The binder covers a patch of strands and loops on proteasome assembly chaperone 2 from Pentapetalae, where exposed hydrophobic side chains lie among acidic ones. The binder is a 65-residue miniprotein.

Target sequence, possibly one domain of the protein: MEFILEDGKQLHEECSTLILPALCIGNVGQLAVDLLISSTGAERIGYLDDPCVLPCVGNDAYGPIPRGELALPLEAYDTSSNAWTLVQQRSLIVKGMTLEFAKHMADFAAASGKKQCCCAL

Starting binder: QTTPDELILRQLQRSLDFALAAGAKDPEIVIDRSKMNFSKEKSRRQFNLVVDFARANGVKLIIEN

This is the structural model for those sequences.
């Protein structure tokens, strides 16, 4: 899993809690992460790239005002008010790669100084 | 150091490779122009990445409004 930094941003080590969307029927976990991003004013600090997630490029229509930018499969958001890094997952995990993706995410959490991981539902 | 623009290109290439491996004969890229903000340089740059990719790979680009 590679972290790609957004222009003019930095990965904040004080954001010690990693928030992930819960894997469930429908997009409930993804909706929960979108709600947390919106309600906390979290900013996109970059992206994650991982072969365990299906590739896609689409229009970014998420949030109250469209940014006019392209959307990518794994987006990373920071909020200093809650010390959270939120990962939004906009594409499905490749069939049979759920465990490998979880291992890659755990490695990212350790490498970025995360002290806990929570699933949003 | 990978940039966000390089990641966009990787995702476009992987998406094309996936479609061809799945048996698509004439893969297409669809982009909704009404979701772009051409007053912003970043939006124009990202749109041009898609246009240039489609041209370089012989992929039909469909622009919706």
């Amino acid at each position: 899993m590679e972290f790609i930094l957004e222009d003019g941003k930095q990965l904040h080590e004080e954001c010690s809690t990693l928030i992930l969307p819960a894997l469930c029927i429908g997009n409930v976990g993804q909706l929960a992460v979108d709600l947390l991003i919106s309600s906390t004013g979290a900013e996109r600090i970059g992206y994650l790239d991982d072969p365990c997630v299906l590739p896609c490029v689409g229009n970014d229509a998420y949030g109250p005002i469209p940014r006019g930018e392209l959307a990518l499969p794994l987006e990373a958001y920071d909020t200093s008010s809650n010390a959270w890094t939120l990962v939004q997952q906009r594409s499905l995990i490749v069939k049979g790669m759920t465990l490998e993706f979880a291992k890659h995410m755990a490695d990212f959490a350790a490498a970025s100084g995360k002290k806990q991981c929570c699933c949003a539902l | 150091q990978t940039t966000p623009d390089e990641l966009i290109l990787r995702q476009l290439q992987r998406s094309l490779d996936f479609a061809l491996a799945a048996g698509a004969k004439d893969p297409e890229i669809v982009i909704d122009r009404s979701k772009m903000n051409f007053s912003k340089e970043k939006s124009r740059r990202q749109f041009n990445l898609v246009v240039d990719f489609a041209r370089a790979n012989g992929v039909k680009l469909i622009i919706e409004n």

The binder's first helix lies across target I4, Y47, D49, P55, V57 and L72, while its second helix meets the target loop around E69 and L70. All structures and binding effects here come from computation, not measurement. Each design modifies the best one so far, called the incumbent, and substitutions are always in the binder.

## Design 1

D32->S and M36->F alter a strand residue whose backbone hydrogen-bonds to target N59 and a loop residue that grazes target N59, G68 and L70. The pair renders the binder more potent in predicted binding and is carried forward. S32 keeps the backbone bond, F36 rests against target L70, and binder S43 gains contact with target G68. Better hydrophobic packing is a plausible cause, although neither substitution is tested alone.

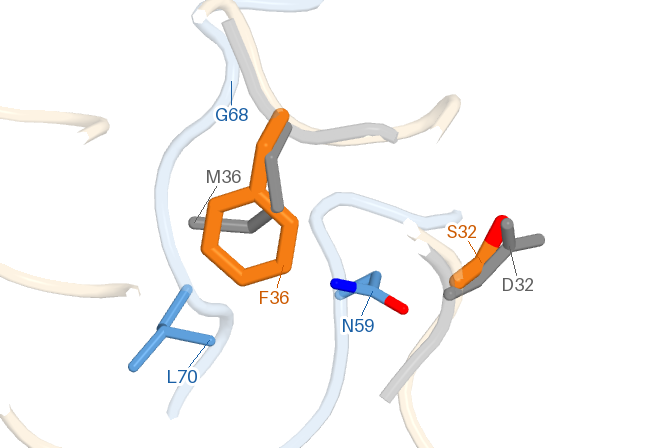
M36->F and D32->S near target N59, G68 and L70, with old side chains gray, new ones orange and target residues blue. Each close-up shows one of several predicted models, with close polar atoms joined by dashes; only those that persist from model to model count as bonds in the text.

## Design 2

I8->F replaces a first-helix residue nestled against target L70 and L72. The variant's predicted affinity is far lower than the incumbent's. F8 still reaches both leucines, while binder S43 loses its packing against target G68. The ring may be too bulky to let the helices settle as before.

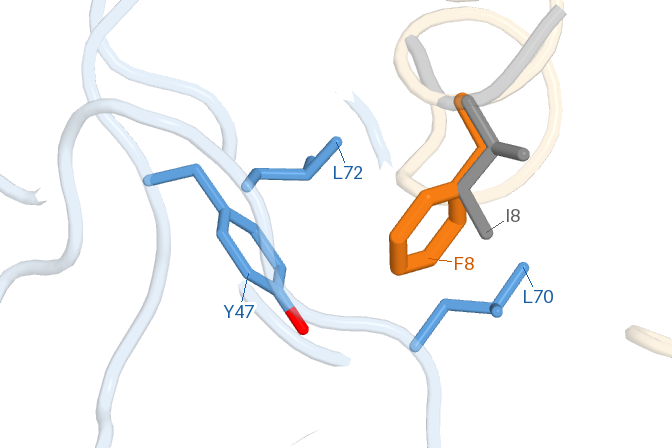
I8->F beside target Y47, L70 and L72.

## Design 3

Q46->Y changes a second-helix residue that lies against target E69 and L70 and hydrogen-bonds to the L70 backbone. This substitution greatly weakens predicted affinity. Y46 keeps the packing but not the bond, and binder K42 no longer packs against target E69. Tyrosine's polar tip probably sits too far out to serve that backbone.

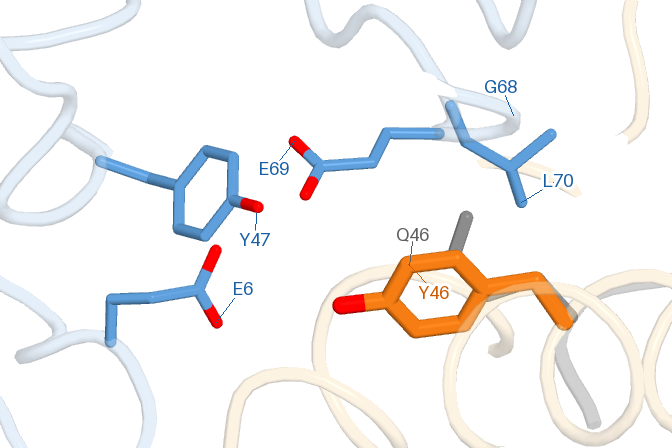
Q46->Y beside target E69 and L70.

## Design 4

I8->M changes the contact with target L70 and L72, while R14->L replaces a first-helix arginine that forms a salt bridge with target D49 and touches P55. Following these substitutions, modelled binding is sharply reduced. M8 reaches only target L70, and L14 only P55. Binder R10 also loses its bridge to target E2, and S43 its packing against target G68. Both poorer fit and lost charge pairing may contribute.

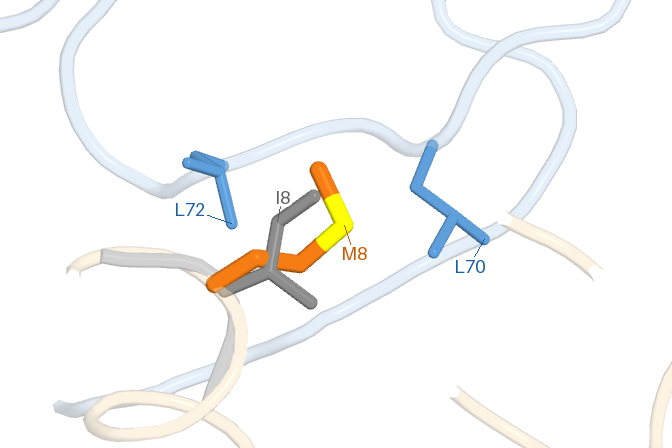
I8->M beside target L70 and L72.

## Design 5

I8->W puts the largest side chain in place of the isoleucine touching target L70 and L72. Compared with the incumbent, it is predicted to reduce affinity severely. The binder can no longer be placed reliably on the target, so its contacts are unknown. As with phenylalanine, crowding is a reasonable guess.

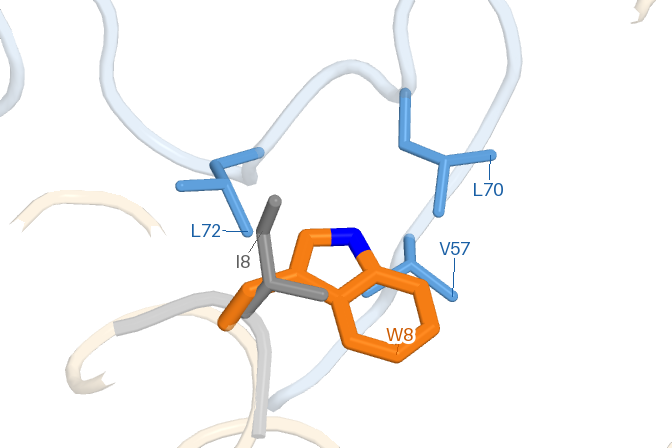
I8->W with target V57, L70 and L72.

## Design 6

R14->I, on its own, replaces the arginine that pairs with target D49 and leans on P55. It renders the binder much less potent in predicted binding. I14 retains the proline contact but cannot form the salt bridge. Since nothing else is substituted, this suggests that the charge pair matters and that hydrophobic contact alone cannot replace it.

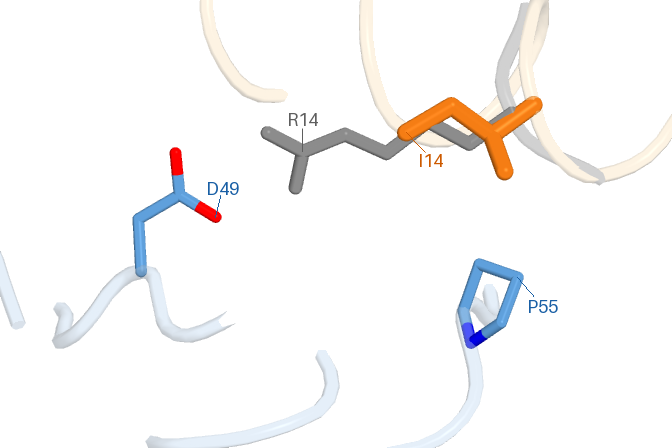
R14->I beside target D49 and P55.

## Design 7

F36->L changes the loop residue resting on target L70. With it come K40->E in the same loop and V50->L in the second helix, where the old residues only brush target R67 and L70, respectively. The variant's affinity appears lower than the incumbent's in the prediction.

L36 loses regular contact, E40 remains marginal, and L50 now meets target L70. Binder N37 and S43 gain contacts with target R67, but K42 loses its salt bridge to target E69. The losses apparently outweigh the gains, with no single substitution clearly responsible.

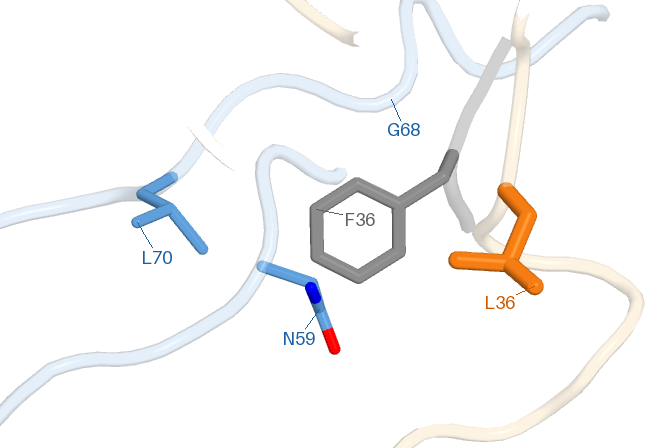
F36->L near target N59, G68 and L70.

## Design 8

Q11->I replaces a first-helix residue that hydrogen-bonds to target D49 and the C56 backbone while touching P55, L72 and P73. K42->H replaces a second-helix lysine that bridges target E6 and E69, close to the like-charged R44. Together they weaken predicted affinity.

I11 contacts target P55, V57 and P73 but offers no side-chain hydrogen bonds. H42 bonds to target E69 and the R67 backbone, without either salt bridge. Each position gives up polar interactions that the new contacts probably fail to repay.

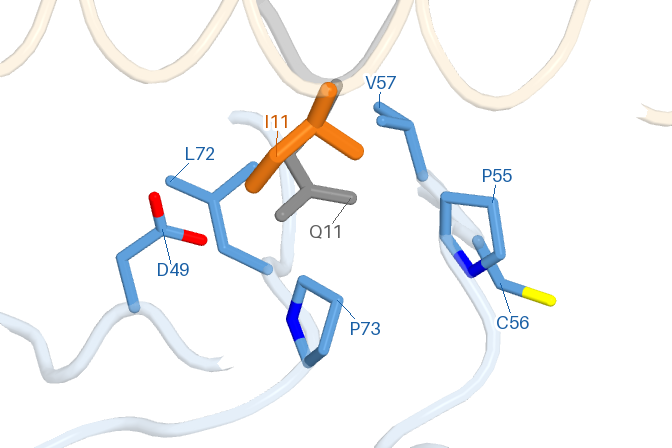
Q11->I among target D49, P55, C56, V57, L72 and P73.

## Design 9

P4->Y changes a proline at the start of the first helix, lying against target I4 and Y47. Following the substitution, computed binding is greatly reduced. Y4 leaves target I4, keeps Y47, reaches L72 and hydrogen-bonds to the L70 backbone. These contacts do not readily explain the size of the drop, though proline's compact ring may suit both this surface and the start of a helix.

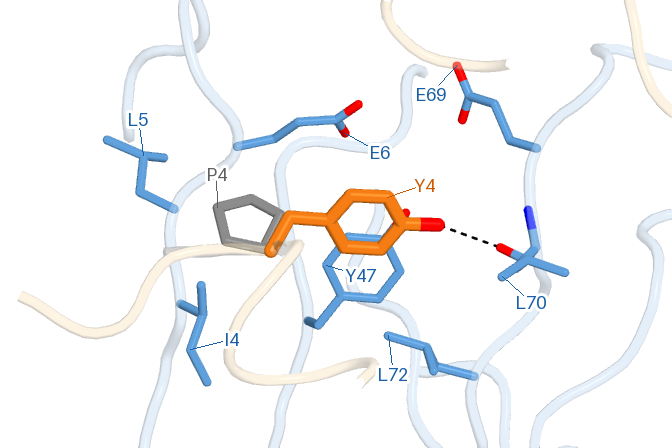
P4->Y near target I4, Y47, L70 and L72.

## Design 10

R45->M alters a second-helix residue with no persistent target contact. It is predicted to roughly preserve the incumbent's affinity. M45 makes no lasting contact either, which fits a peripheral position. The incumbent stays, with its arginine.

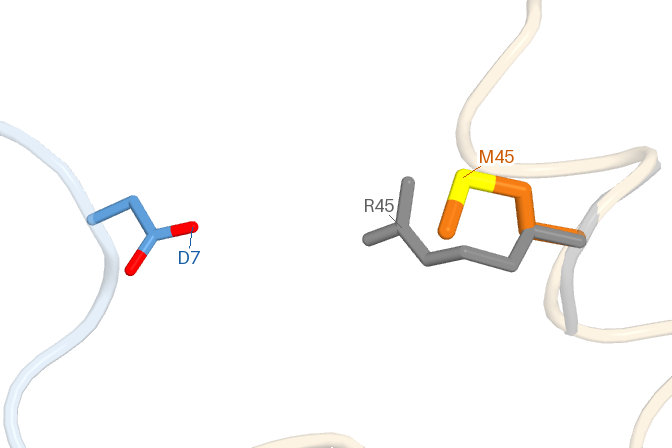
R45->M with target D7.

## Design 11

L20->R changes a first-helix residue that does not engage the target, and K40->R the lysine skimming target R67. Q46->H replaces the glutamine that touches target E69 and L70 and bonds to the L70 backbone. The three render the binder more potent in predicted binding, and all enter the incumbent.

R20 stays clear of the target. R40 lies along target R67, hydrogen-bonds to its backbone and forms a salt bridge with E69. H46, unlike tyrosine, retains the backbone bond. The new R40 contacts offer the likeliest explanation, but its contribution is not isolated.

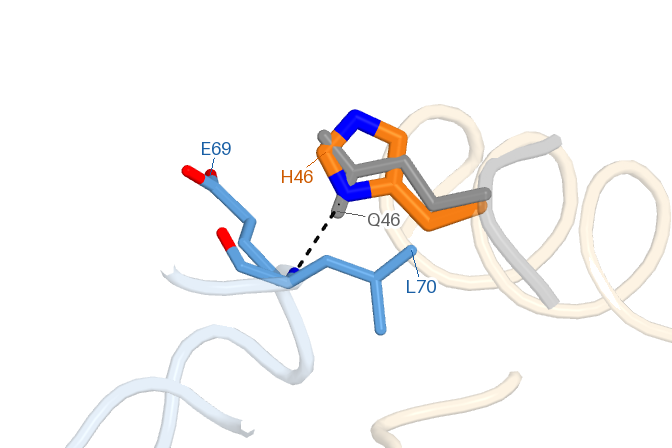
Q46->H beside target E69 and L70.

## Design 12

K35->S shortens a loop residue touching target N59, and R40->L replaces the arginine engaging target R67 and E69. The variant's expected affinity is far below the incumbent's, and no dependable bound arrangement emerges. Serine has little reach and leucine cannot pair with glutamate, so the loop may lose two supports at once.

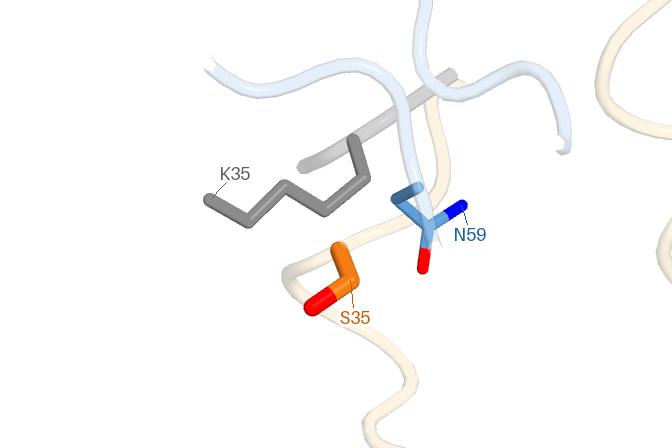
K35->S with target N59.

## Design 13

N37->D changes a loop residue that hydrogen-bonds to the backbone of target P66. This substitution improves predicted affinity and is kept. D37 gives up that bond and only grazes target R67 and G68, while binder P4 gains contact with target E6, and binder K35 with target A61. Attraction to target R67 or a shift in the loop might help, but the contacts do not settle the cause.

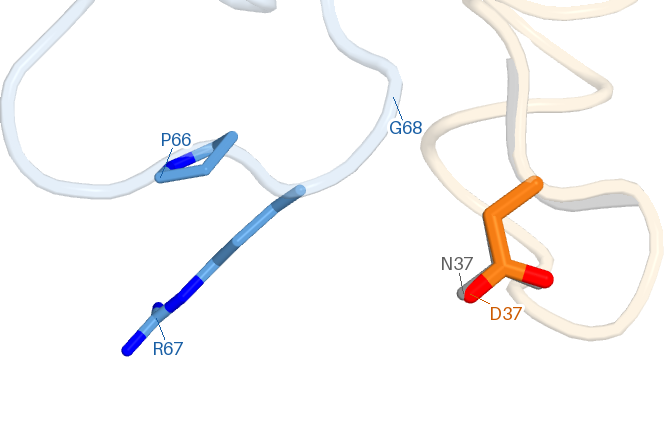
N37->D near target P66, R67 and G68.

## Design 14

Q11->E replaces the glutamine bonded to target D49 and C56. K35->I changes the contact with target N59 and A61, and D37->E lengthens a residue at the edge of target R67 and G68. Following these substitutions, predicted binding is much reduced, and the binder's position becomes uncertain. E11 would put a negative charge beside target D49 and remove a hydrogen-bond donor, though the other two substitutions may share the cost.

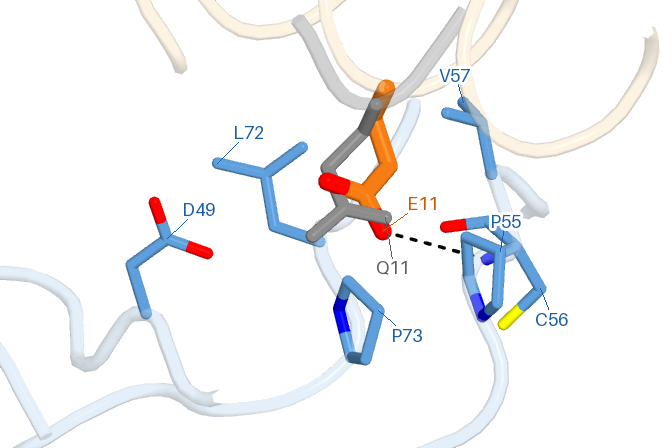
Q11->E with target D49, P55, C56, V57, L72 and P73.

## Design 15

R10->F replaces a first-helix arginine bridging target E2 and D49. R40->Q replaces the one that bridges target E69 and bonds to the R67 backbone, despite R67's like charge. Compared with the incumbent, the pair is predicted to reduce affinity. Neither new residue holds a contact, and binder Q11 loses its bond to target D49. Removing positive partners for these acids is the probable cause.

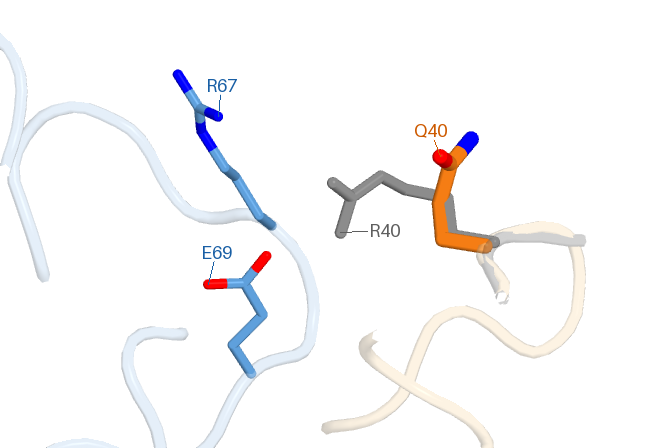
R40->Q near target R67 and E69.

## Design 16

R10->Y changes the partner of target E2 and D49, L12->M a first-helix contact with target V57, and K42->E the partner of target E6 and E69. The combination renders the binder far less potent in predicted binding.

M12 still meets target V57, but Y10 merely touches D49, and E42 brings a like charge near E6. Binder I8, Q11 and R14 also lose, respectively, their target L70 contact, C56 bond and D49 bridge. Lost salt bridges and new repulsion plausibly unsettle both helices.

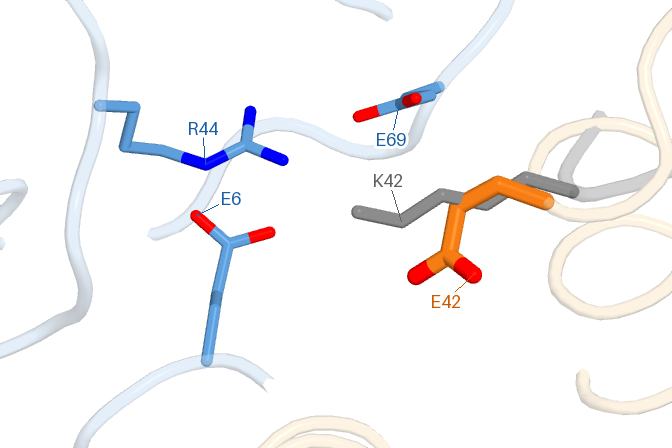
K42->E near target E6, R44 and E69.

## Design 17

I8->V trims the residue against target L70 and L72, and Q11->M replaces the hydrogen-bonding partner of target D49 and C56. The variant's computed affinity is much lower than the incumbent's. V8 reaches only target L72, while M11 contacts target P55, V57, L72 and P73 without either bond. Binder V50, which touches target L70 in this incumbent, also loses that contact. Looser packing and unmet polar groups may both count.

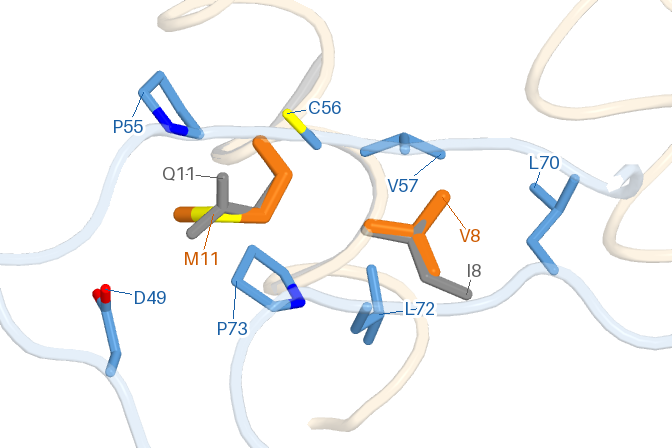
Q11->M and I8->V near target D49, C56, L70 and L72.

## What the target asks of a binder

Design 13 is the best overall, with far stronger predicted binding than the start. Its modelled interface is confident, and it carries L20->R, D32->S, M36->F, N37->D, K40->R and Q46->H.

Final binder: QTTPDELILRQLQRSLDFARAAGAKDPEIVISRSKFDFSREKSRRHFNLVVDFARANGVKLIIEN

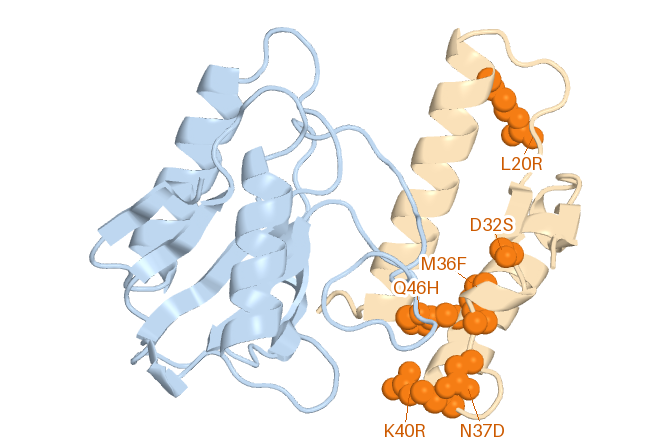
The final complex, with the target pale blue, the binder pale orange and side chains that differ from the start as orange spheres.

The predictions favor closely fitted hydrophobic residues: binder P4 against target I4 and Y47, I8 against target L70 and L72, and probably F36 against target L70. The unvaried binder L7 also lies on this patch.

They favor positive side chains facing the target's acids, with binder R10 and R14 at target E2 and D49, and binder R40 and K42 at target E6 and E69. Only R14 is tested alone. Binder Q11 supplies hydrogen bonds to target D49 and the C56 backbone, and glutamine or histidine at position 46 supplies one to the target L70 backbone. Aspartate is preferred to asparagine at binder position 37, for unclear reasons. Position 45 tolerates methionine where tested, though R45 pairs with target D7 in the final model.

The predictions argue against large aromatic rings at binder positions 4, 8 and 46, against acids at 11 and 42, and against trading a salt bridge or backbone hydrogen bond at the heart of the interface for hydrophobic contact alone.